# Editing a minibinder against a barstar-domain protein

The starting design is a 72-residue helical minibinder that sits against its target, a barstar (barnase inhibitor) domain-containing protein from Microbacteriaceae, using its first and third helices. All structures and outcomes here are computational predictions, and none comes from an assay.

Target sequence: MASFDLQTDLGQDPAYRLLANSPVTLFRRADRMASTLEQLRKLRYQVLEFDATTWSQLAAMHDQLAAGFEFPDYYGRNFDALADCLKDVVEHDYGWDPKATGLVVVLDRYDAFVEADPESAQLLLEIMAHTSRGAALLGGRLICLVQSNDREIAIAPIGATVVPWHDAEH

Starting binder: SREERKRERNPRVFLLAVRFRHVFLSADLSDDEIDRIAERLFRYLAERVDFEDDEDREDLREYIFKLFDLLR

Computed backbone of the complex, before any changes:
Amino acid sequence: MASFDLQTDLGQDPAYRLLANSPVTLFRRADRMASTLEQLRKLRYQVLEFDATTWSQLAAMHDQLAAGFEFPDYYGRNFDALADCLKDVVEHDYGWDPKATGLVVVLDRYDAFVEADPESAQLLLEIMAHTSRGAALLGGRLICLVQSNDREIAIAPIGATVVPWHDAEH
Amino acid sequence: SREERKRERNPRVFLLAVRFRHVFLSADLSDDEIDRIAERLFRYLAERVDFEDDEDREDLREYIFKLFDLLR
């Protein structure tokens, strides 16, 4: 077997195929996302899961993210502070166990957040994608899975890249 | 060990290559420009990867070019 083999990498760990497409991937079917998450957990990925149904109030979003990522008490509760704290997470200062194979961030019912506050919903995904690309430079695997009951969820491209639906969603 | 080094090395190479490939697919670049960038990435990585032999090095080159071809 070759020391570097792309097909082996893409086949051995679902995170490789996910990241090859995008740091942020949309799922509609919760059972399909749960199946992917089960595979990632068996590979010892750390999973942080968030329910976006209450994120019409950004204070609730900031509280939930701070708790899940274990942000320090001085967290400023704004998007600049969020991006800064996520850099610390990528460096394993808190929230991301360095022994984990990678970090999976799950945003459930993101369609509710987009409907309530489309600009904040877009910005959060841009921050997640930026954070994932930063993790990659340090050898870390950070992937963001976004669940939406709305097939027509209005998410703009991140940079020049369309946010893809998972292959199982067709 | 050899297998431990591959476990640490290979994911970092994949992640860097995917990041660069993703950027290139979002740009209006010709096939020749994409190939030149793939070659440049390979040269950068080849100077920093601890290869066991020349076959290992050729495997990396093939890997990068295949990844860049995947969604060209």
């Amino acid at each position: 077997m070759a020391s570097f083999d792309l097909q082996t990498d893409l086949g051995q760990d679902p995170a490789y195929r996910l990241l090859a497409n995008s740091p942020v991937t949309l799922f509609r079917r919760a059972d399909r996302m749960a199946s992917t998450l089960e595979q990632l957990r068996k590979l010892r990925y750390q999973v942080l899961e968030f329910d976006a149904t209450t994120w019409s109030q950004l204070a609730a979003m900031h509280d939930q993210l701070a708790a899940g990522f274990e942000f320090p008490d001085y967290y400023g509760r704004n998007f600049d502070a969020l991006a800064d704290c996520l850099k610390d997470v990528v460096e394993h200062d808190y929230g991301w166990d360095p022994k984990a194979t990678g970090l999976v961030v799950v945003l459930d019912r993101y369609d509710a957040f987009v409907e309530a506050d489309p600009e904040s919903a877009q910005l959060l995904l841009e921050i997640m994608a930026h954070t994932s690309r930063g993790a990659a430079l340090l050898g870390g695997r950070l992937i963001c899975l976004v669940q939406s009951n709305d097939r027509e969820i209005a998410i703009a491209p991140i940079g020049a890249t369309v946010v893809p639906w998972h292959d199982a969603e067709h | 060990s050899r297998e431990e080094r591959k476990r640490e090395r290979n994911p970092r190479v994949f992640l860097l290559a995917v990041r660069f490939r993703h950027v290139f697919l979002s740009a209006d670049l010709s096939d020749d420009e994409i190939d030149r960038i793939a070659e440049r990435l390979f040269r950068y990585l080849a100077e920093r990867v601890d290869f066991e032999d020349d076959e290992d090095r050729e495997d990396l080159r093939e890997y990068i070019f295949k990844l860049f071809d995947l969604l060209r």

The binder surrounds F4, in the target's N-terminal loop, with R9, N10, V13, F51, D56, D59, L60 and Y63. Its N10, D56 and D59 also hydrogen-bond to the neighbouring target residue S3. Binder Y63 continues along the target's D5, L6 and D9, while binder L67 meets target L6.

Helix 1 also reaches further across the surface. Its F14 and V18 lie against the target helix bearing Y16 and A20, and its R12, L15 and R19 cover parts of the target stretch from R133 to R141.

Each trial edits the best design so far, called the template, and is compared with it. Edits always refer to binder residues.

## Trial 1: V23→E/D59→S

The outcome of V23→E/D59→S is a large predicted gain in binding. In helix 3, D59 lay against target A2 and F4 and hydrogen-bonded to the backbone of S3. Serine keeps the A2 contact and bonds to the backbones of both S3 and F4. Binder R9 also gains a hydrogen bond to target S3.

A small, neutral hydroxyl may suit this exposed backbone better than a carboxylate. In helix 1, V23 had no steady target contact and E23 only grazes target R133, though their charges are complementary. Neither edit can take sole credit, and both enter the template.

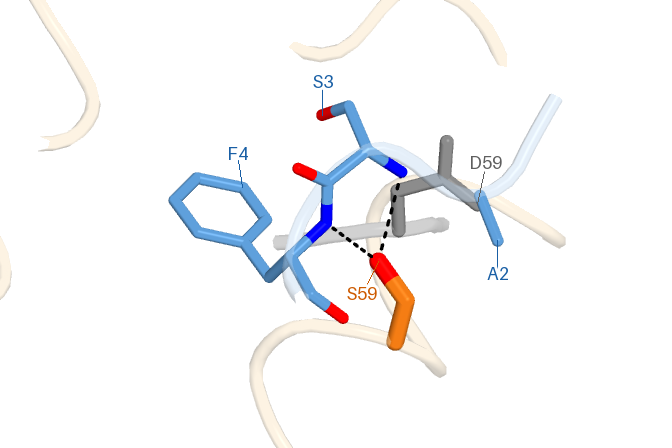
D59→S beside target A2, S3 and F4, with the old side chain in gray, the new one in orange and target residues in blue. In every panel, a dashed line is a polar contact in that particular model; a bond that most other predictions lack is treated as absent in the text.

## Trial 2: R9→K/L25→R

The R9→K/L25→R variant is predicted to engage the target less strongly than the template. Lysine still rests on target F4 but lacks arginine's hydrogen bond to S3, perhaps because its amine cannot reproduce the reach and geometry of a guanidinium group.

Further along helix 1, R25 exchanges leucine's faint contact with target A160 and T161 for a bond to the backbone of target N21. Meanwhile, binder R21 and H22 lose their bonds to the target backbone at A20 and L19. Either edit could be responsible, and neither is kept.

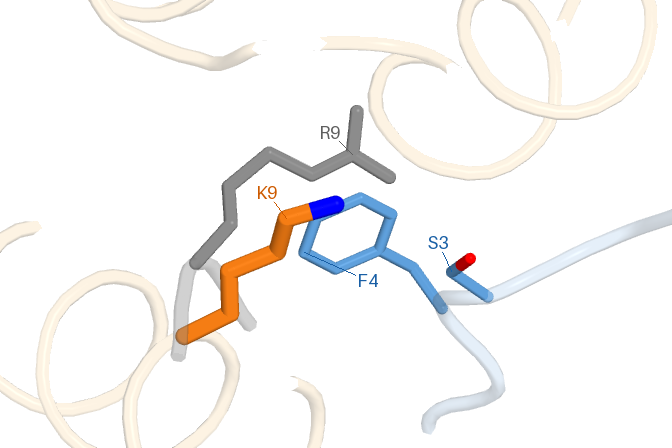
R9→K beside target S3 and F4.

## Trial 3: N10→Y/E23→D

Variant N10→Y/E23→D behaves as a badly compromised binder in the prediction. N10 bonded to the backbone of target S3 and leaned on F4. Tyrosine still bonds to S3 and touches both residues, while D23 grazes target R133 much as E23 did.

These contacts hardly explain the drop. The large ring may disturb the fit nearby, since binder K6 leaves target S3 and binder R21 loses its bond to target A20, but the shorter acid could also contribute. The template stays.

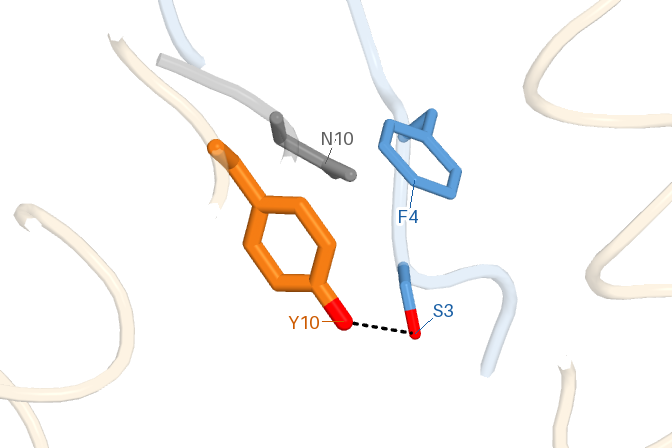
N10→Y beside target S3 and F4.

## Trial 4: L16→I

Following L16→I, the target is expected to be bound better than by the template. Leucine only brushed target L137, and isoleucine makes no steady target contact. The gains lie elsewhere: binder L25 settles onto target T161, and binder S26 bonds to the backbone of A160.

Branching closer to the backbone may subtly reposition helix 1, which would make the benefit indirect. I16 is carried forward.

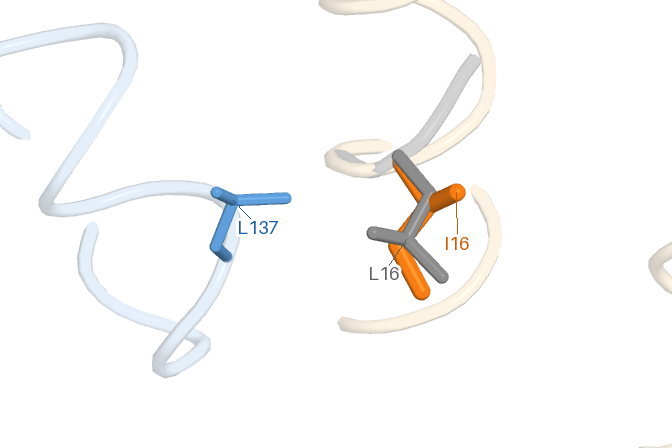
L16→I beside target L137.

## Trial 5: F20→L/I37→A

A quick look at F20→L/I37→A suggests that it helps predicted binding. Neither position, in helices 1 and 2 respectively, has a steady target contact before or after. Even so, binder F14 gains contact with target L19 and A20, and binder H22 with R133. Some contacts go, including backbone hydrogen bonds made by binder R19 and H22.

Both edits shrink hydrophobic side chains, which may change how the binder's helices settle together. Their effects cannot be separated, and both join the template.

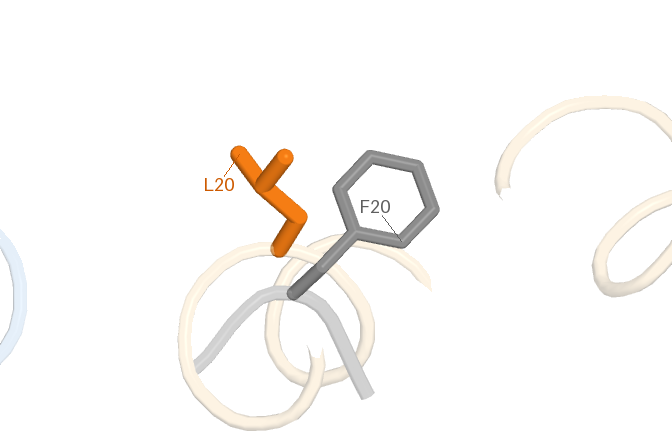
F20→L, with no target residue close enough to be drawn.

## Trial 6: K6→Q/L71→V

For predicted binding, K6→Q/L71→V is neutral. Glutamine in helix 1 sits more firmly on target S3 than lysine did, while position 71 in helix 3 has no steady target contact as either residue.

Binder R19 regains a bond to the backbone of target R133, and binder R12 loses one to the backbone of L138. These peripheral changes may be minor or may cancel out. The template is unchanged.

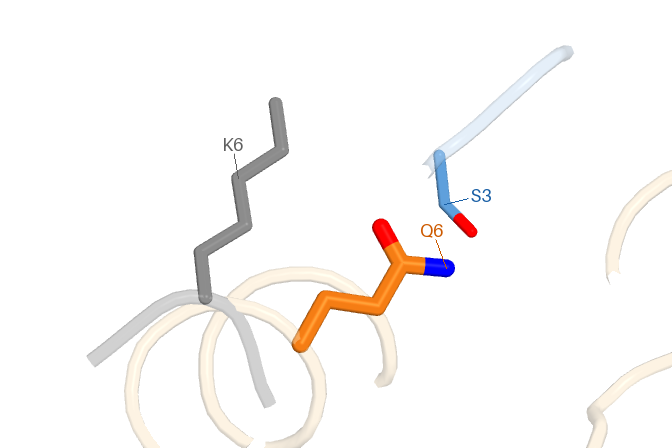
K6→Q beside target S3.

## Trial 7: P11→V/K66→I

The outcome of P11→V/K66→I is a large loss of predicted binding. Valine in helix 1 skims target Y16 and R141, as proline did. In helix 3, isoleucine turns lysine's marginal contact with target L6 into real packing.

The contacts do not account for this result. Both new residues are β-branched and could alter the shape of their helices, but that is conjecture. Both edits are dropped.

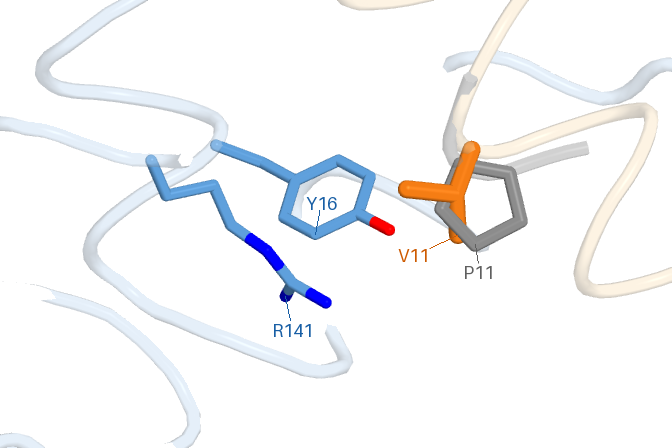
P11→V beside target Y16 and R141.

## Trial 8: R9→A/L67→Q

The R9→A/L67→Q variant is predicted to engage the target far less strongly than the template. It cannot be placed on the target with confidence, so its contacts are unknown.

In the template, R9 bonds to target S3 and covers F4, and L67 rests against target L6. Alanine is too short to do arginine's job, and glutamine puts a polar amide where two leucines met. Either change could weaken the hold on the target's N-terminal segment, and neither is kept.

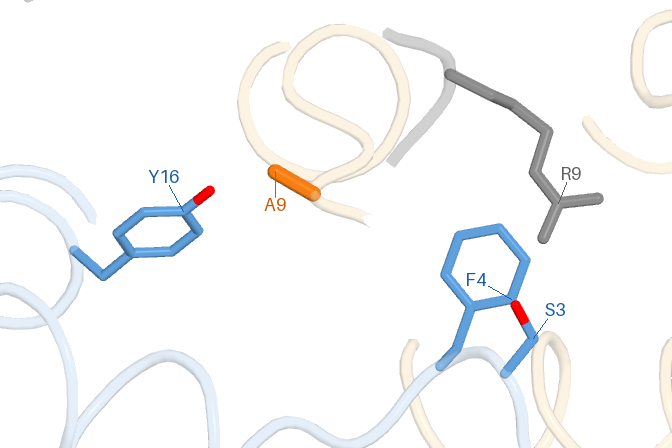
R9→A, laid onto the template's pose, beside target S3, F4 and Y16.

## Trial 9: R19→E

In the model, variant R19→E behaves as a binder equivalent to the template. Arginine lay against target R133 and L137. Glutamate touches R133 and A136 and forms a salt bridge with R133, but binder H22 loses its packing on that same target arginine.

An exposed salt bridge competes with water and often adds little, and here the lost contact may offset it. The position appears to tolerate either charge, and the template keeps R19.

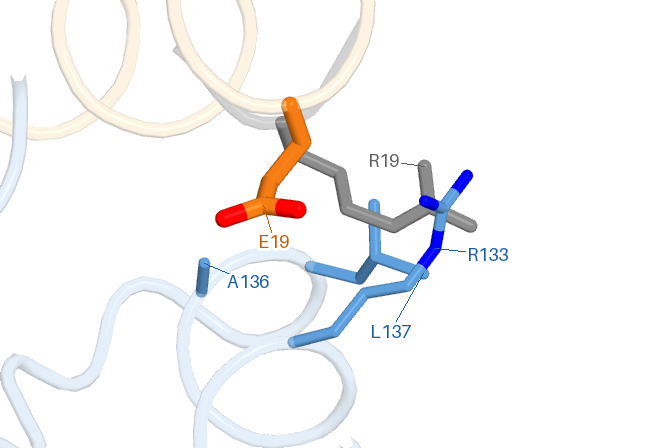
R19→E beside target R133, A136 and L137.

## Trial 10: R9→P/L67→F

Following R9→P/L67→F, the target is expected to be bound far worse than by the template. Proline has no steady target contact, giving up arginine's hold on S3 and F4, and it may also distort helix 1. Phenylalanine keeps the contact with target L6 and extends to A20.

Binder V49 and F51 gain contact with target F4, while binder S59 stops packing against it. Losing R9 is a plausible cause of the drop, though F67 is not tested alone. The template stays.

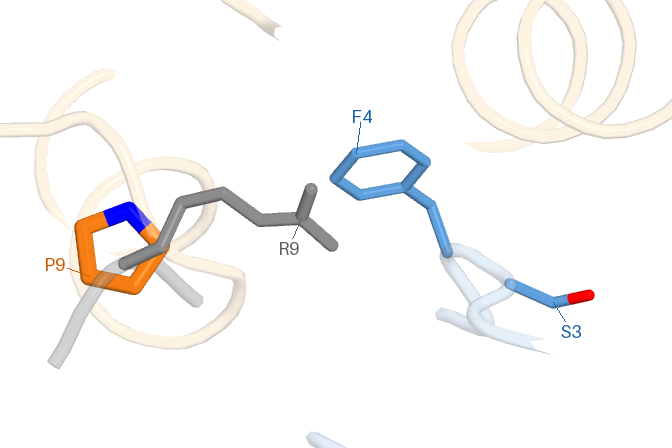
R9→P beside target S3 and F4.

## Trial 11: R9→L

On its own, R9→L seems to hurt predicted binding severely. Leucine keeps the contact with target F4 but cannot hydrogen-bond to S3. Binder K6 picks up a bond to S3, yet binder V13 comes off target F4 and binder V18 off A20.

This edit isolates position 9, and it suggests that hydrophobic contact alone is insufficient there. Arginine offers both a long stem to lay against the ring and a polar tip for the serine, which is consistent with the losses in the lysine, alanine and proline variants. R9 remains.

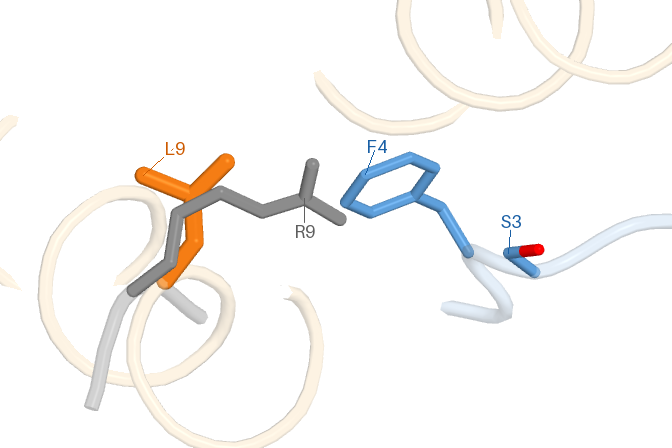
R9→L beside target S3 and F4.

## Trial 12: L15→S

For binding to the target, L15→S is computed to be neutral. Leucine spread over target A136, G139, G140 and R141. Serine retains A136 and G139 and hydrogen-bonds to the backbone of G140. The backbone of binder P11 gains a bond to target R141, and binder F14 moves off target L19 and A20 and onto R141.

The target's glycines leave their backbone accessible, so polar bonding may make up for lost packing. With no net gain, L15 stays.

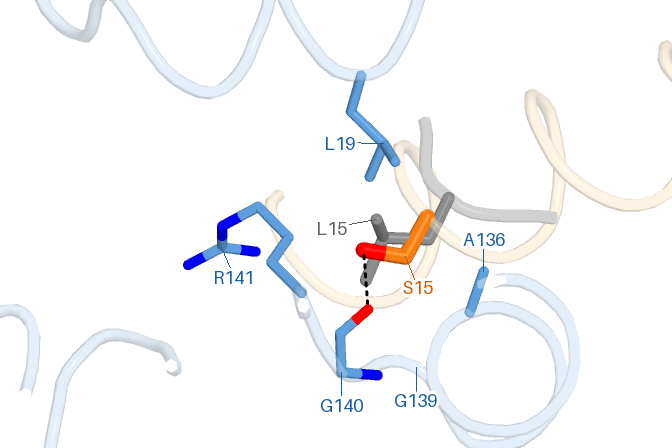
L15→S beside target L19, A136, G139, G140 and R141.

## Trial 13: V13→L/F14→Y

The outcome of V13→L/F14→Y is a steep fall in predicted binding. Leucine touches target F4, as valine did. F14 lay on target Y16, L19 and A20, whereas tyrosine lies on target L6 and Y16 and bonds to the backbones of Y16 and A20.

The binder's pose shifts, and its R12 loses the bond to target L138. Enlarging these adjacent helix 1 residues may overfill a snug interface, although the blame cannot be divided between them. Neither edit is kept.

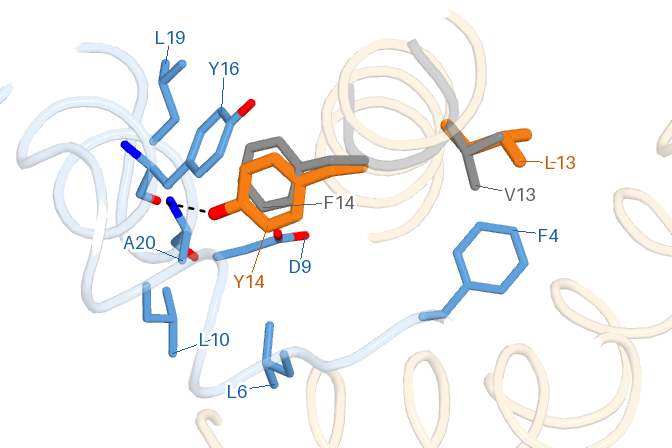
V13→L/F14→Y among target F4, L6, D9, L10, Y16, L19 and A20.

## Trial 14: N10→Y/E55→F

The N10→Y/E55→F variant is modelled as engaging the target much less strongly than the template, and no reliable pose emerges. In the template, N10 bonds to the backbone of target S3. E55, in helix 3, rests on target M1 and bonds to its backbone, a bond that a phenylalanine side chain cannot make.

Both variants carrying Y10 fare badly, which casts suspicion on a bulky ring there, but each includes another edit. The template is retained.

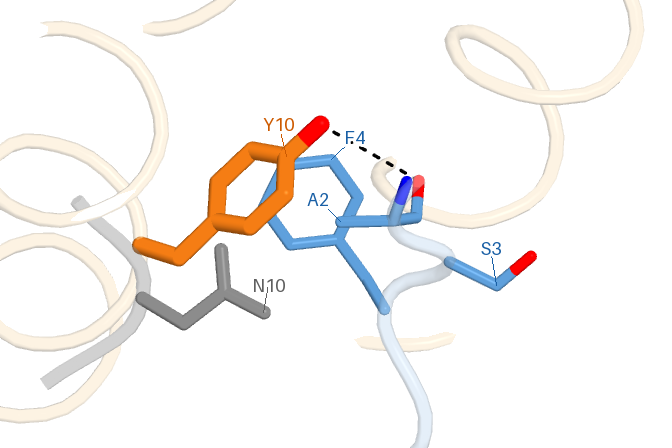
N10→Y beside target A2, S3 and F4.

## Trial 15: P11→A

Variant P11→A behaves as the template's equal in predicted binding. Like proline, alanine only skims target Y16 and R141.

Proline's rigid ring therefore seems dispensable. The loss in trial 7 more likely reflects valine's branching, K66→I or their combination. The template keeps P11.

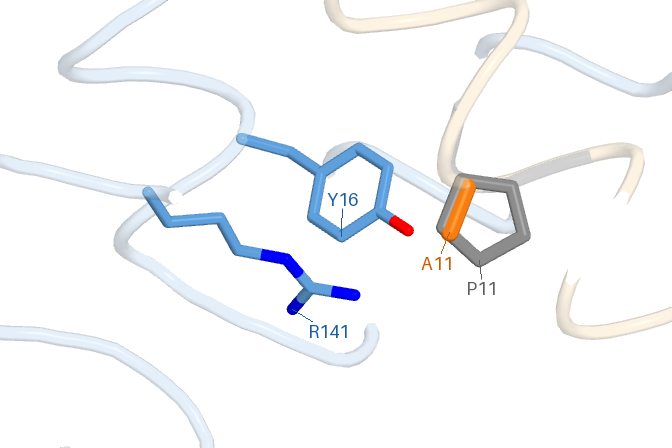
P11→A beside target Y16 and R141.

## Trial 16: R12→Y

Following R12→Y, the target is predicted to be bound far worse than by the template. Arginine hydrogen-bonded to the backbone of target L138, where a helix ends. Tyrosine instead rests on target G139, and binder V18 loses contact with target A20.

Free carbonyls at the end of a helix tend to welcome a positive side chain. The bond alone is unlikely to explain the drop, however, since it also vanished in the neutral trial 6. Losing the charge or accommodating a stiff ring may matter more. R12 stays.

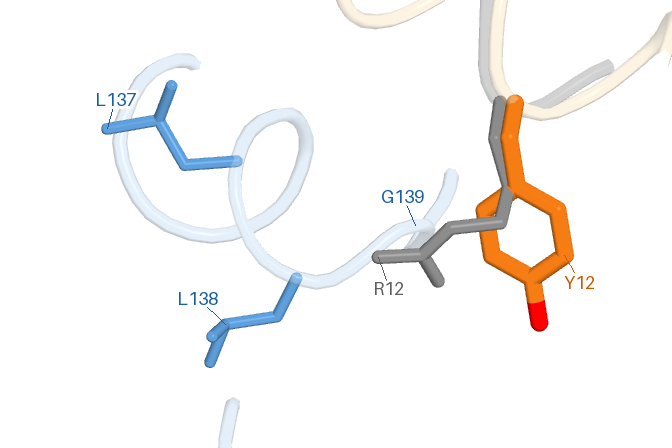
R12→Y beside target L137, L138 and G139.

## The resulting design

The best design overall is the template from trial 5, carrying L16→I, F20→L, V23→E, I37→A and D59→S. Its modelled interface is confident, and it is predicted to bind far better than the start.

Final binder: SREERKRERNPRVFLIAVRLRHEFLSADLSDDEIDRAAERLFRYLAERVDFEDDEDRESLREYIFKLFDLLR

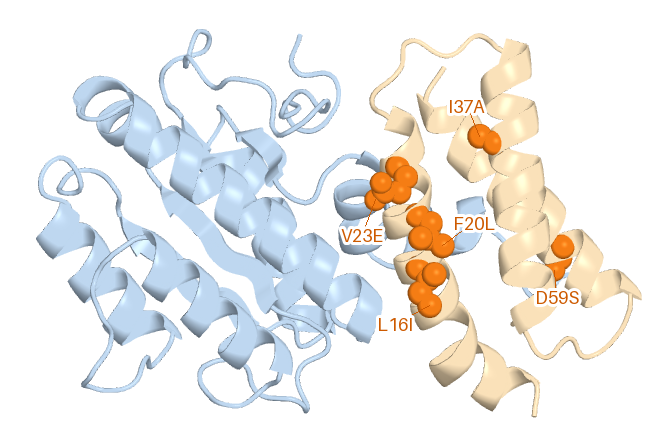
The whole final complex, with the target in pale blue, the binder in pale orange and the side chains that differ from the start as orange spheres.

## What this target wants

The predictions favor a binder that encloses target F4 while hydrogen-bonding to the loop around it. Binder V13, L60 and Y63 provide hydrophobic cover for the ring, and L67 does the same for target L6. The polar contacts come from R9, N10, E55 and a small S59, with Y63 bonding to target D9. Arginine at position 9 has the firmest support.

Along helix 1, the predictions favor keeping arginine at 12 near target L138, and the compact hydrophobic fit of F14 and V18 around target A20. Binder R21 and H22 add bonds to target A20 and R133. There is more freedom at position 11 (proline or alanine), 15 (leucine or serine) and 19 (arginine or glutamate). Residues without steady target contact also deserve attention, since I16 and the smaller L20/A37 pair improve predicted binding.

The clearest edits to avoid are R9→L and R12→Y. On the weaker evidence of paired edits, the predictions also disfavor other replacements at 9, tyrosine at 10, enlarging 13 and 14 together, and combining V11 with I66. An added hydrogen bond or salt bridge is no guarantee of a predicted gain, especially when the surrounding fit changes with it.